Antibody Fv design against a Nocardia Mutator family transposase

The surface covered by this antibody Fv had two parts: an aspartate-rich stretch running from a loop into a helix, and a mostly uncharged patch at the C-terminal end of the sequence. The target was a Mutator family transposase from Nocardia, possibly just one domain of it. All structures and binding outcomes described here were computed rather than measured.

Target sequence: MANEEDKHISEVVTRLEQRYPQIDADTVADIVHNAFQHFATSPIREFVPLLVERNADRVLSNSS

Starting Fv: VH: QVQLVQSGAEVKKPGASVKVSCKASGYTFTDFNIHWVRQAPGQGLEWMGYINPKDGDTKYAQNFQDRVTMTRDTSISTAYMELSRLRSDDTAVYYCARGDIAPHLAGLFRYWGQGTTVTVSS VL: DIVMSQSPSSLSASVGDRVTITCKSSQSLYDSEFGMNMLAWYQQKPGKSPKLLIYWASYRGSGVPDRFSGSGSGTDFTLTISSLQPEDFATYYCQQYYSDATFGQGTKLEIK

Modelled complex:
Amino acid sequence: MANEEDKHISEVVTRLEQRYPQIDADTVADIVHNAFQHFATSPIREFVPLLVERNADRVLSNSS
Amino acid sequence: QVQLVQSGAEVKKPGASVKVSCKASGYTFTDFNIHWVRQAPGQGLEWMGYINPKDGDTKYAQNFQDRVTMTRDTSISTAYMELSRLRSDDTAVYYCARGDIAPHLAGLFRYWGQGTTVTVSS
Amino acid sequence: DIVMSQSPSSLSASVGDRVTITCKSSQSLYDSEFGMNMLAWYQQKPGKSPKLLIYWASYRGSGVPDRFSGSGSGTDFTLTISSLQPEDFATYYCQQYYSDATFGQGTKLEIK
Repeated sequence: MANEEDKHISEVVTRLEQRYPQIDADTVADIVHNAFQHFATSPIREFVPLLVERNADRVLSNSS
Repeated sequence: QVQLVQSGAEVKKPGASVKVSCKASGYTFTDFNIHWVRQAPGQGLEWMGYINPKDGDTKYAQNFQDRVTMTRDTSISTAYMELSRLRSDDTAVYYCARGDIAPHLAGLFRYWGQGTTVTVSS
Repeated sequence: DIVMSQSPSSLSASVGDRVTITCKSSQSLYDSEFGMNMLAWYQQKPGKSPKLLIYWASYRGSGVPDRFSGSGSGTDFTLTISSLQPEDFATYYCQQYYSDATFGQGTKLEIK
């Protein structure tokens, strides 16, 4: 369960790094991880990777 | 990973020049700016300027504009900072740092060189 | 020029204490189009390069422990260490990157 969620978050990082090559890869990872921390107490875990990606993508889009 | 490795310590006399190098690795050198920041003994951090390695464009802090020259050699992924007409108060550790080019991340310094001590004494 | 002012210039605290360092800018660092403040915090230990802790006033950098948090907006910003550890002995700098880069003068944190 936790390992599966971590794998999904890693996939989010990879996708967003590819989508935003103009932004430093470690900064993309930071933004994803800060979004992930925002959902740390969410009771419905199956949606967390989707919500993390949407939140991080919004921040990355606005920062570029 | 991203690494910035600087040239070794320098001892100079007043009136001389110093040229510090910063070799980048672990990323595409021309995709990010290189900034220079110095720190006098016991003092805070002072931004000196940056170079865009892709085209060589520079911006210098006003206090350094008449004495600093920043250059790069893309073939060896190396940036240079030269400070001329040295004074004793130029004694400091000189850092290079990698800056993003994205508008809302420009000027943010995630990666730093190890620093180069420049001592200016009579 | 944007001037950055930190407070206090130094402080002593014990392991486990909550520590607060403030930073004030001479003009707003808030970018209304982006919705974030262009403010960062760095930690520097003696003989070492600065380490990025916080950016956009509240975003934690890679590998930074969650006891470090940033808050504030506009001209007034705070770095908080919720439970001070022995390895947190360092000097802390705020930095604006709204226009070029300007650092605060630093806050030296000493462990009692």

Numbering runs sequentially along each chain and follows no antibody scheme. At the start, heavy-chain Arg98 and Arg110 formed salt bridges with target Asp24, and Arg110 also reached target Asp30. Light-chain CDR-L2 lay along the helix from target Asp30 to Gln37, while CDR-H3 and light-chain Phe34 and Trp56 covered target Val59 and Asn62 to Ser64. Each mutant was made from the best design so far and compared with it.

1. Heavy-chain R110K left predicted binding about the same. The CDR-H3 arginine had paired with target Asp24 and Asp30, rested against Asp26 and Thr27, and hydrogen-bonded to Thr27. Lysine kept those polar contacts and added a salt bridge to Asp26, but gave up the packing. Nearby, light-chain Ser62 gained a hydrogen bond, while heavy-chain Tyr111 and light-chain Tyr55 lost theirs. The gains and losses apparently cancelled, and arginine stayed.

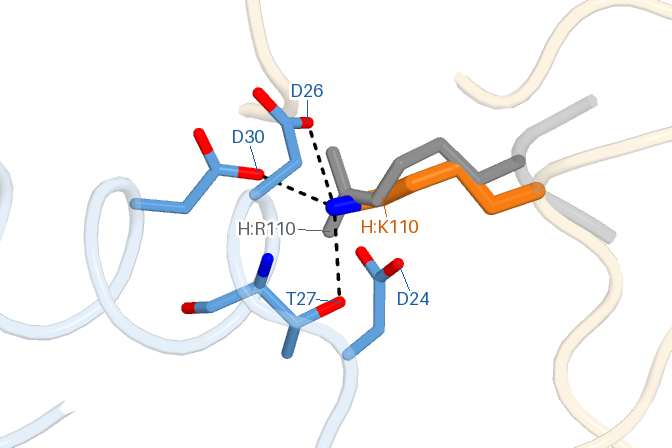
Heavy-chain R110K with target Asp24, Asp26, Thr27 and Asp30, showing the old side chain in gray, the new one in orange and target residues in blue. Throughout, dashed lines are the polar contacts of just the one model drawn; the discussion ignores those that don't recur across predictions.

2. Light-chain S62R made no clear difference to the prediction and was not kept. This CDR-L2 serine had a backbone hydrogen bond to target Asp30, which arginine preserved while adding packing and a salt bridge with target Asp26. An extra ion pair may earn little when a flexible side chain has to shed water and hold still to form it.

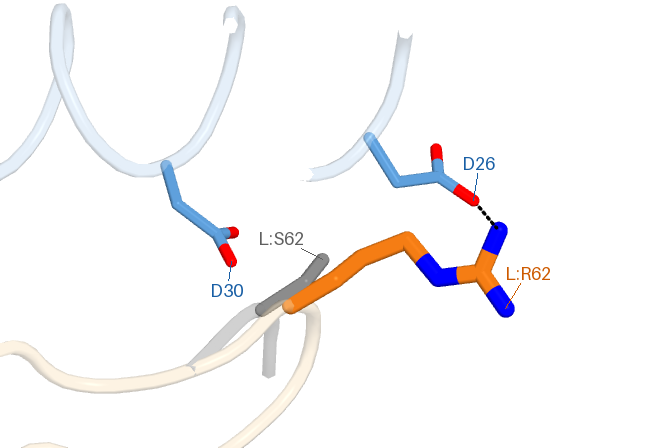
Light-chain S62R with target Asp26 and Asp30.

3. With heavy-chain Y111H, the mutant came out level in the prediction. Tyrosine, at the end of CDR-H3, had hydrogen-bonded to target Asp26, and the shorter histidine bonded to target Asp24 instead. Trading one carboxylate partner for another looked like an even exchange, and tyrosine remained.

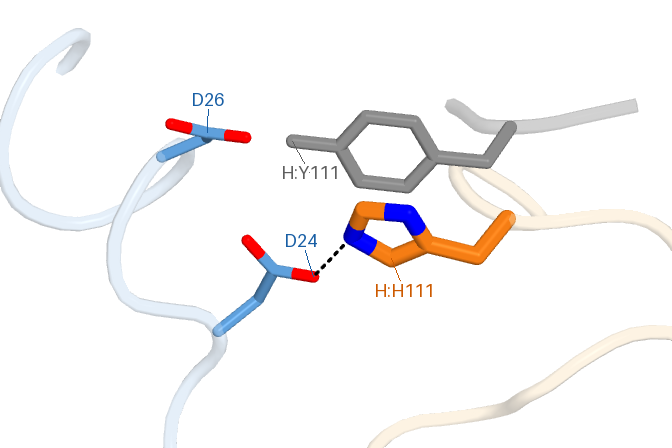
Heavy-chain Y111H beside target Asp24 and Asp26.

4. Heavy-chain R98Q was predicted to impair binding and was dropped. Arginine at the base of CDR-H3 had formed a salt bridge with target Asp24. The mutant could not be placed reliably on the target, so its contacts were unknown. Glutamine can donate hydrogen bonds but has no charge, which suggested that polarity alone was not enough here.

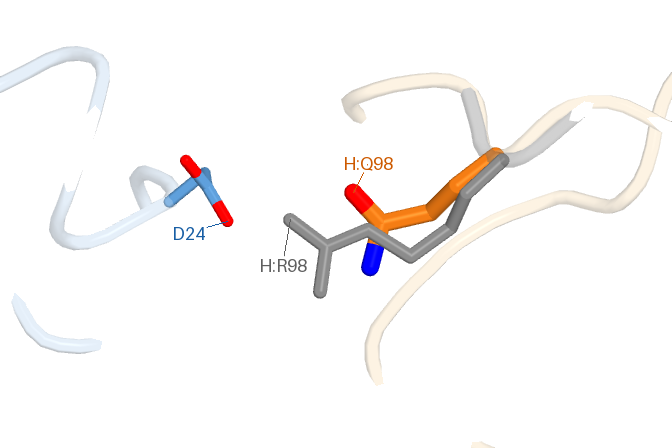
Heavy-chain R98Q with target Asp24.

5. Heavy-chain R98L was a far poorer predicted binder. The arginine that paired with target Asp24 was again gone, and again no dependable bound arrangement emerged. Leucine offers a carboxylate neither charge nor a side-chain hydrogen bond, which may explain why the loss was larger than with glutamine. Arginine was retained.

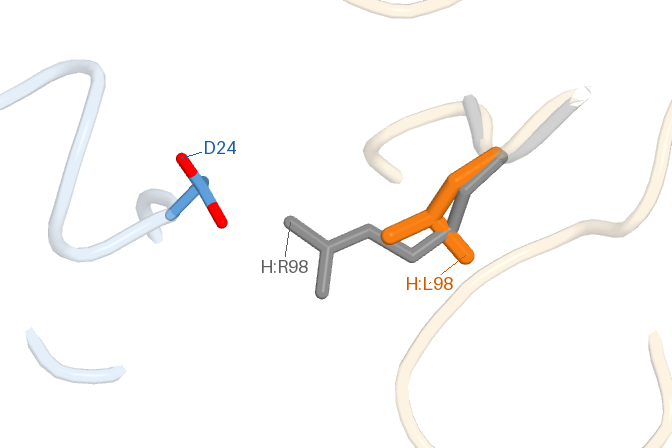
Heavy-chain R98L laid onto the earlier design's pose, with target Asp24.

6. Heavy-chain F32L/Y111P gave weaker predicted binding and was discarded. Phe32 in CDR-H1 had lain against target Asp24, and Tyr111 had hydrogen-bonded to target Asp26. The mutant's placement was too uncertain to read new contacts from it. Leucine removed a flat aromatic surface, while proline removed a hydroxyl and restricted the backbone, so either change or both could have been responsible.

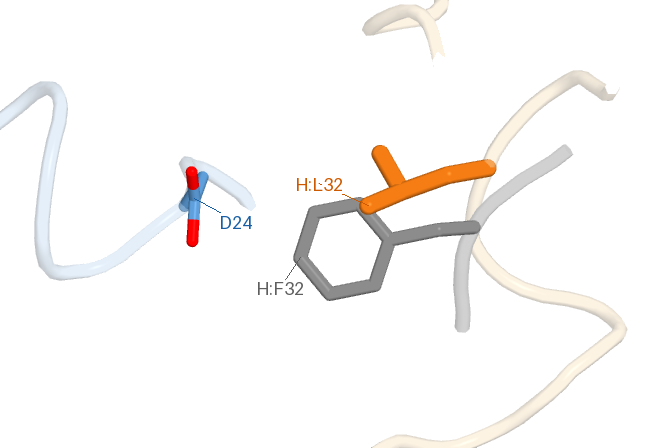
Heavy-chain F32L next to target Asp24.

7. Heavy-chain L105I came out behind in the prediction. The CDR-H3 leucine had rested against target Thr27, and no trustworthy contacts could be assigned to its replacement. Isoleucine is the same size but branches closer to the backbone, so shape or loop conformation probably mattered beyond simple hydrophobicity. The starting Fv was still the best design so far.

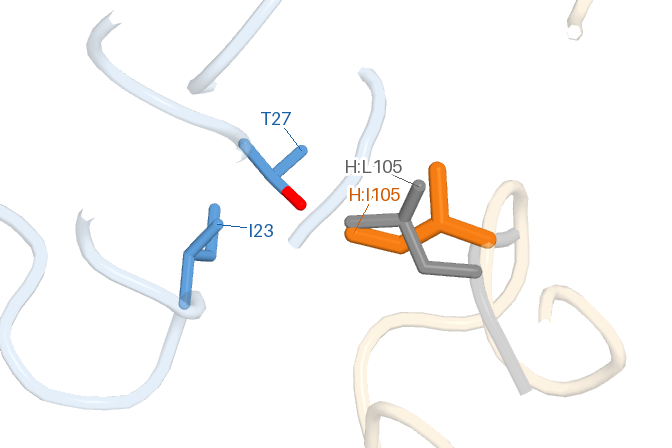
Heavy-chain L105I with target Ile23 and Thr27.

8. Heavy-chain H104K was predicted to improve binding, and this mutant became the best design so far. Histidine in CDR-H3 had hydrogen-bonded to the backbone of target Asn62 and Ser63 and packed against Ser63. Lysine kept that packing and made a backbone-to-backbone hydrogen bond with Ser63. These contacts did not clearly explain the gain, although an added positive charge may have suited a target that is acidic overall.

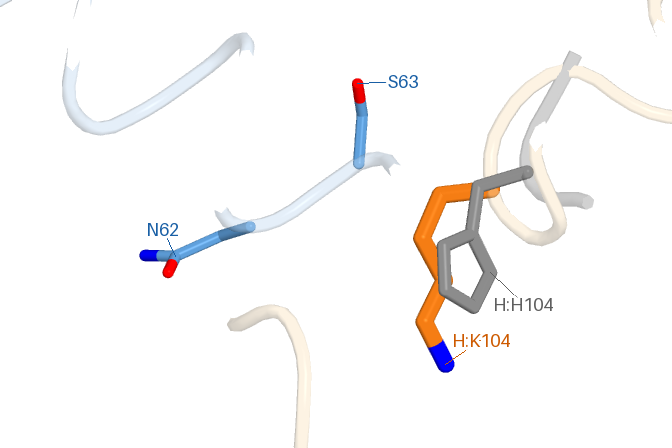
Heavy-chain H104K with target Asn62 and Ser63.

9. Predicted binding was essentially unchanged by light-chain G35E. Neither glycine nor glutamate at this CDR-L1 position made a lasting contact with the target. The loop seemed to tolerate a larger, charged residue without profiting from it, and the change was not kept.

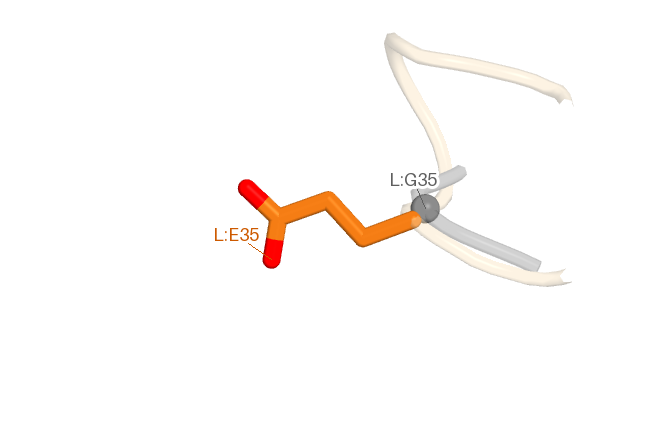
Light-chain G35E, with no target residue near enough to draw.

10. Heavy-chain R110K, now in the design carrying heavy-chain Lys104, again came out level in the prediction. Lysine exchanged arginine's packing against target Asp26 and Thr27 for a salt bridge to Asp26, keeping the bonds to Asp24, Thr27 and Asp30. The neighbouring hydrogen bonds shifted as in mutant 1. Either cation appeared to suit this acidic cluster, and arginine was left in place.

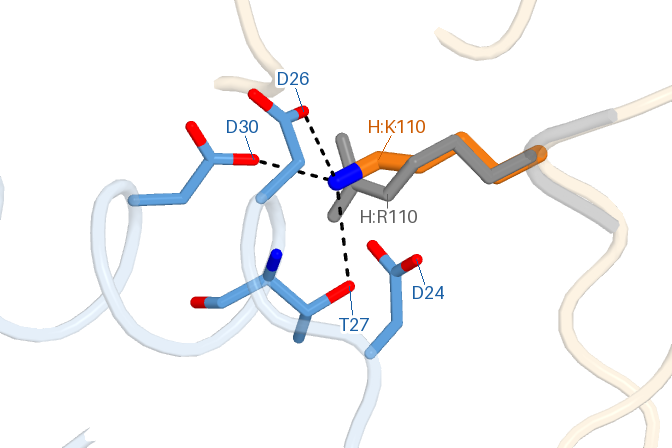
Heavy-chain R110K among target Asp24, Asp26, Thr27 and Asp30.

11. With light-chain Y55H/G61K, the modelled interface deteriorated, and neither change was kept. Histidine preserved the framework tyrosine's hydrogen bond and packing with target Asp30. Gly61 had only grazed that aspartate, and lysine found no stable partner. Elsewhere, light-chain Trp56, Tyr59 and Arg60 lost contacts with target Ser63, Ile31 and Asn34, respectively. Heavy-chain Phe32 gained packing against target Gln22 and Ile23, and heavy-chain Asp100 gained a bond to the backbone of target Asp24. This suggested a poorer seating of CDR-L2, though it could not be traced to either change alone.

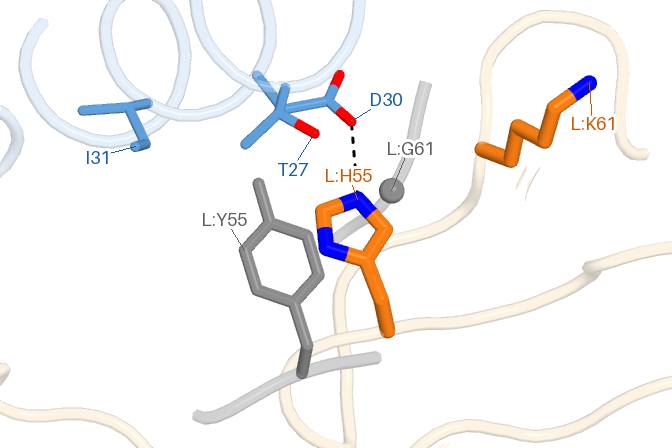
Light-chain Y55H/G61K with target Thr27, Asp30 and Ile31.

12. Light-chain S62T was neither a better nor a poorer predicted binder. Threonine kept serine's backbone hydrogen bond to target Asp30 and also bonded to it through the side chain. As with arginine here, an added polar contact brought no clear benefit, perhaps because it merely replaced one with water. Serine stayed.

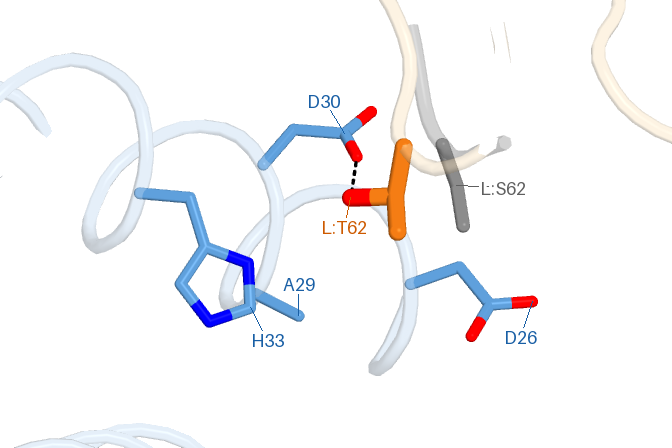
Light-chain S62T with target Asp26, Ala29, Asp30 and His33.

13. Light-chain Y97S gave stronger predicted binding and was carried forward alongside heavy-chain H104K. Neither the tyrosine nor the serine at this CDR-L3 position touched the target consistently, but heavy-chain Asp100 gained a hydrogen bond to the backbone of target Asp24. Removing a bulky ring may have let CDR-H3 settle differently. That bond had also appeared in mutant 11, however, so it was an incomplete explanation.

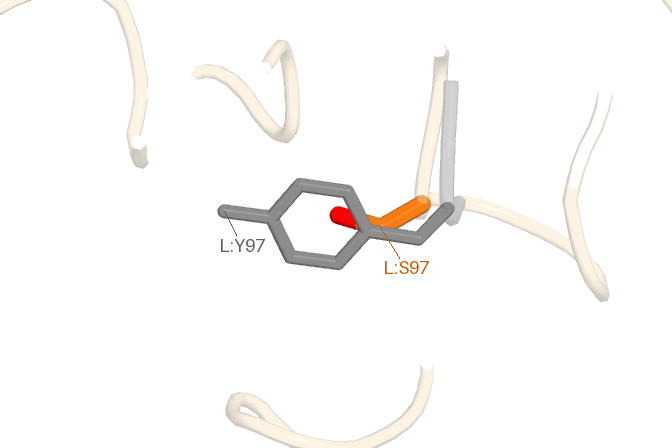
Light-chain Y97S, with no target residue close enough to show.

14. Light-chain G61A had little effect on predicted binding and was set aside. Alanine, like glycine, only brushed target Asp30. There seemed to be room for a methyl group in this part of CDR-L2, but little for it to pack against.

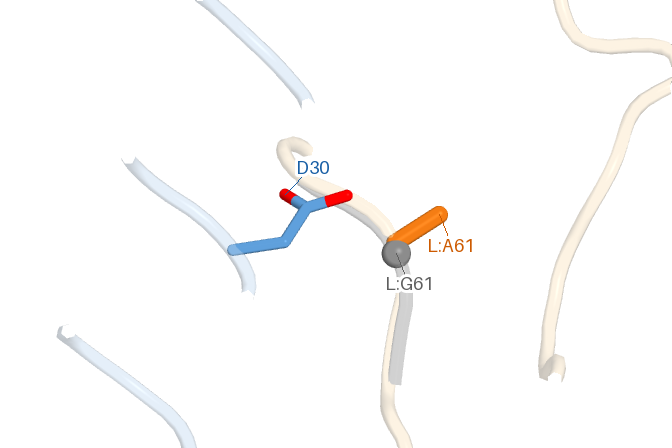
Light-chain G61A near target Asp30.

15. Heavy-chain F32Y with light-chain G35E came out ahead in the prediction, and both changes entered the best design so far. Phenylalanine had packed against target Ile23 and Asp24. Tyrosine kept the Asp24 packing and hydrogen-bonded to that residue's backbone, while heavy-chain Asp100 lost its own bond there. The glutamate still had no regular target partner. Since G35E alone had been neutral in an earlier design, the tyrosine was the likelier source of the gain, plausibly by adding a hydroxyl while preserving the ring.

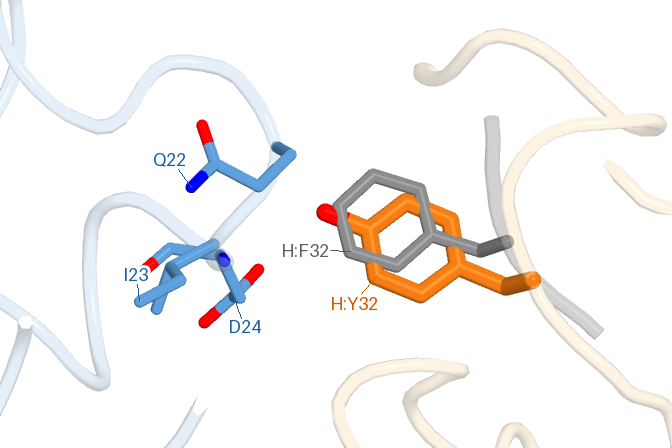
Heavy-chain F32Y with target Gln22, Ile23 and Asp24.

16. The prediction hardly moved with light-chain R60H/S62Y, and the pair was not adopted. Histidine kept arginine's backbone hydrogen bond to target Asn34 but lost the bond to target Gln37. Tyrosine kept serine's backbone bond to target Asp30. Both positions seemed to work mainly through the main chain, which fitted the tolerance of position 62 for arginine and threonine as well.

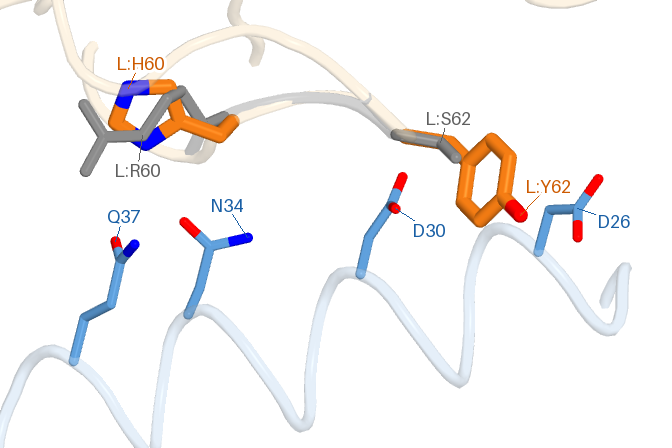
Light-chain R60H/S62Y with target Asp26, Asp30, Asn34 and Gln37.

17. Heavy-chain A102M/Y111D made predicted binding much weaker and was rejected. Alanine had only skimmed target Ser63 and Ser64, whereas methionine packed against Gln22, Ile23 and Ser64. Aspartate lost the tyrosine's hydrogen bond to target Asp26 and found no lasting replacement, and light-chain Trp56 lost its packing against target Ser63. A carboxylate may have been repelled by the acidic stretch, or methionine may have crowded the interface. The two effects were not separated.

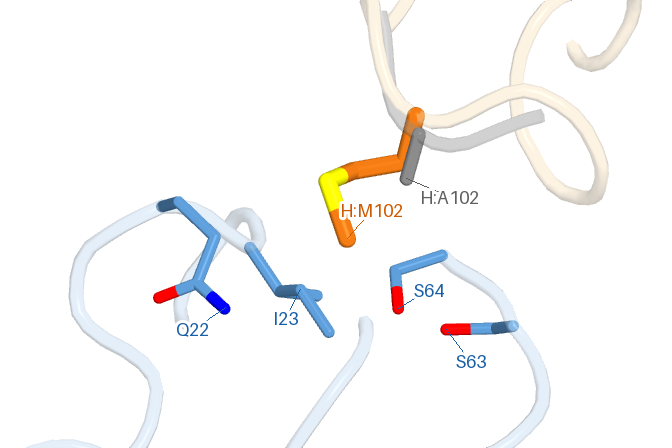
Heavy-chain A102M with target Gln22, Ile23, Ser63 and Ser64.

18. Heavy-chain D100S with light-chain F34L left predicted binding roughly where it was, and neither change was kept. Aspartate had made only glancing contact with target Gln22, Asp24 and Thr27, and serine made none that persisted. The CDR-L1 phenylalanine had covered target Val59, Asn62 and Ser63, while leucine reached only Ser63. Heavy-chain Arg110 lost its packing against target Thr27, and light-chain Arg60 lost its bond to target Gln37. A new salt bridge between light-chain Glu35 and target Arg58 may have offset those losses.

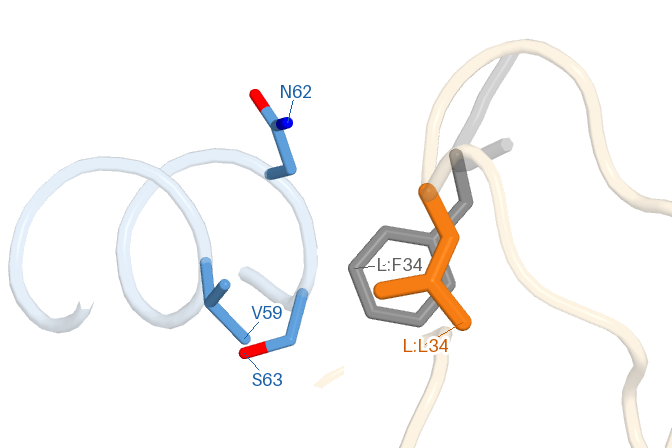
Light-chain F34L with target Val59, Asn62 and Ser63.

The best design overall was mutant 15, carrying heavy-chain F32Y/H104K and light-chain G35E/Y97S. It was a far better predicted binder than the starting Fv, although confidence in its modelled interface was only moderate.

Final Fv: VH: QVQLVQSGAEVKKPGASVKVSCKASGYTFTDYNIHWVRQAPGQGLEWMGYINPKDGDTKYAQNFQDRVTMTRDTSISTAYMELSRLRSDDTAVYYCARGDIAPKLAGLFRYWGQGTTVTVSS VL: DIVMSQSPSSLSASVGDRVTITCKSSQSLYDSEFEMNMLAWYQQKPGKSPKLLIYWASYRGSGVPDRFSGSGSGTDFTLTISSLQPEDFATYYCQQSYSDATFGQGTKLEIK

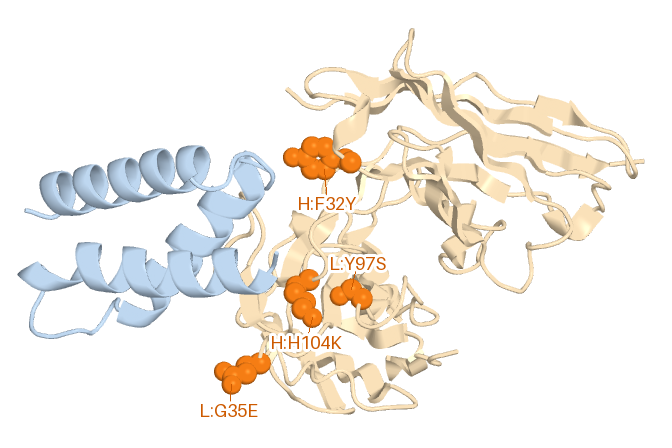
The whole final complex, with the target in pale blue, the Fv in pale orange and the side chains that differ from the start as orange spheres.

For this target, the predictions favored positive charge facing Asp24, Asp26 and Asp30. Heavy-chain position 98 did best with arginine, while 110 accepted arginine or lysine. Beside these charges they favored rings able to hydrogen-bond: tyrosine at heavy-chain 32, and tyrosine or histidine at 111. They also preferred lysine to histidine at heavy-chain 104, by target Ser63, leucine to isoleucine at heavy-chain 105, by target Thr27, and serine to tyrosine at light-chain 97, outside direct contact.

In the final model, light-chain Phe34, Met36 and Trp56 supplied large nonpolar side chains around target Ile31, Val59 and Ser63, though none was tested alone. Light-chain 60 and 62 held the target helix through backbone bonds and tolerated the side chains tried, and extra polar contacts from 62 brought no predicted gain.

The clearest thing to avoid was an uncharged residue at heavy-chain 98. The predictions also went against heavy-chain F32L/Y111P and A102M/Y111D and light-chain Y55H/G61K. As far as paired changes can show, that argued for caution with proline or an acid at heavy-chain 111, added bulk at heavy-chain 102, and changes that unsettle CDR-L2 on the target helix.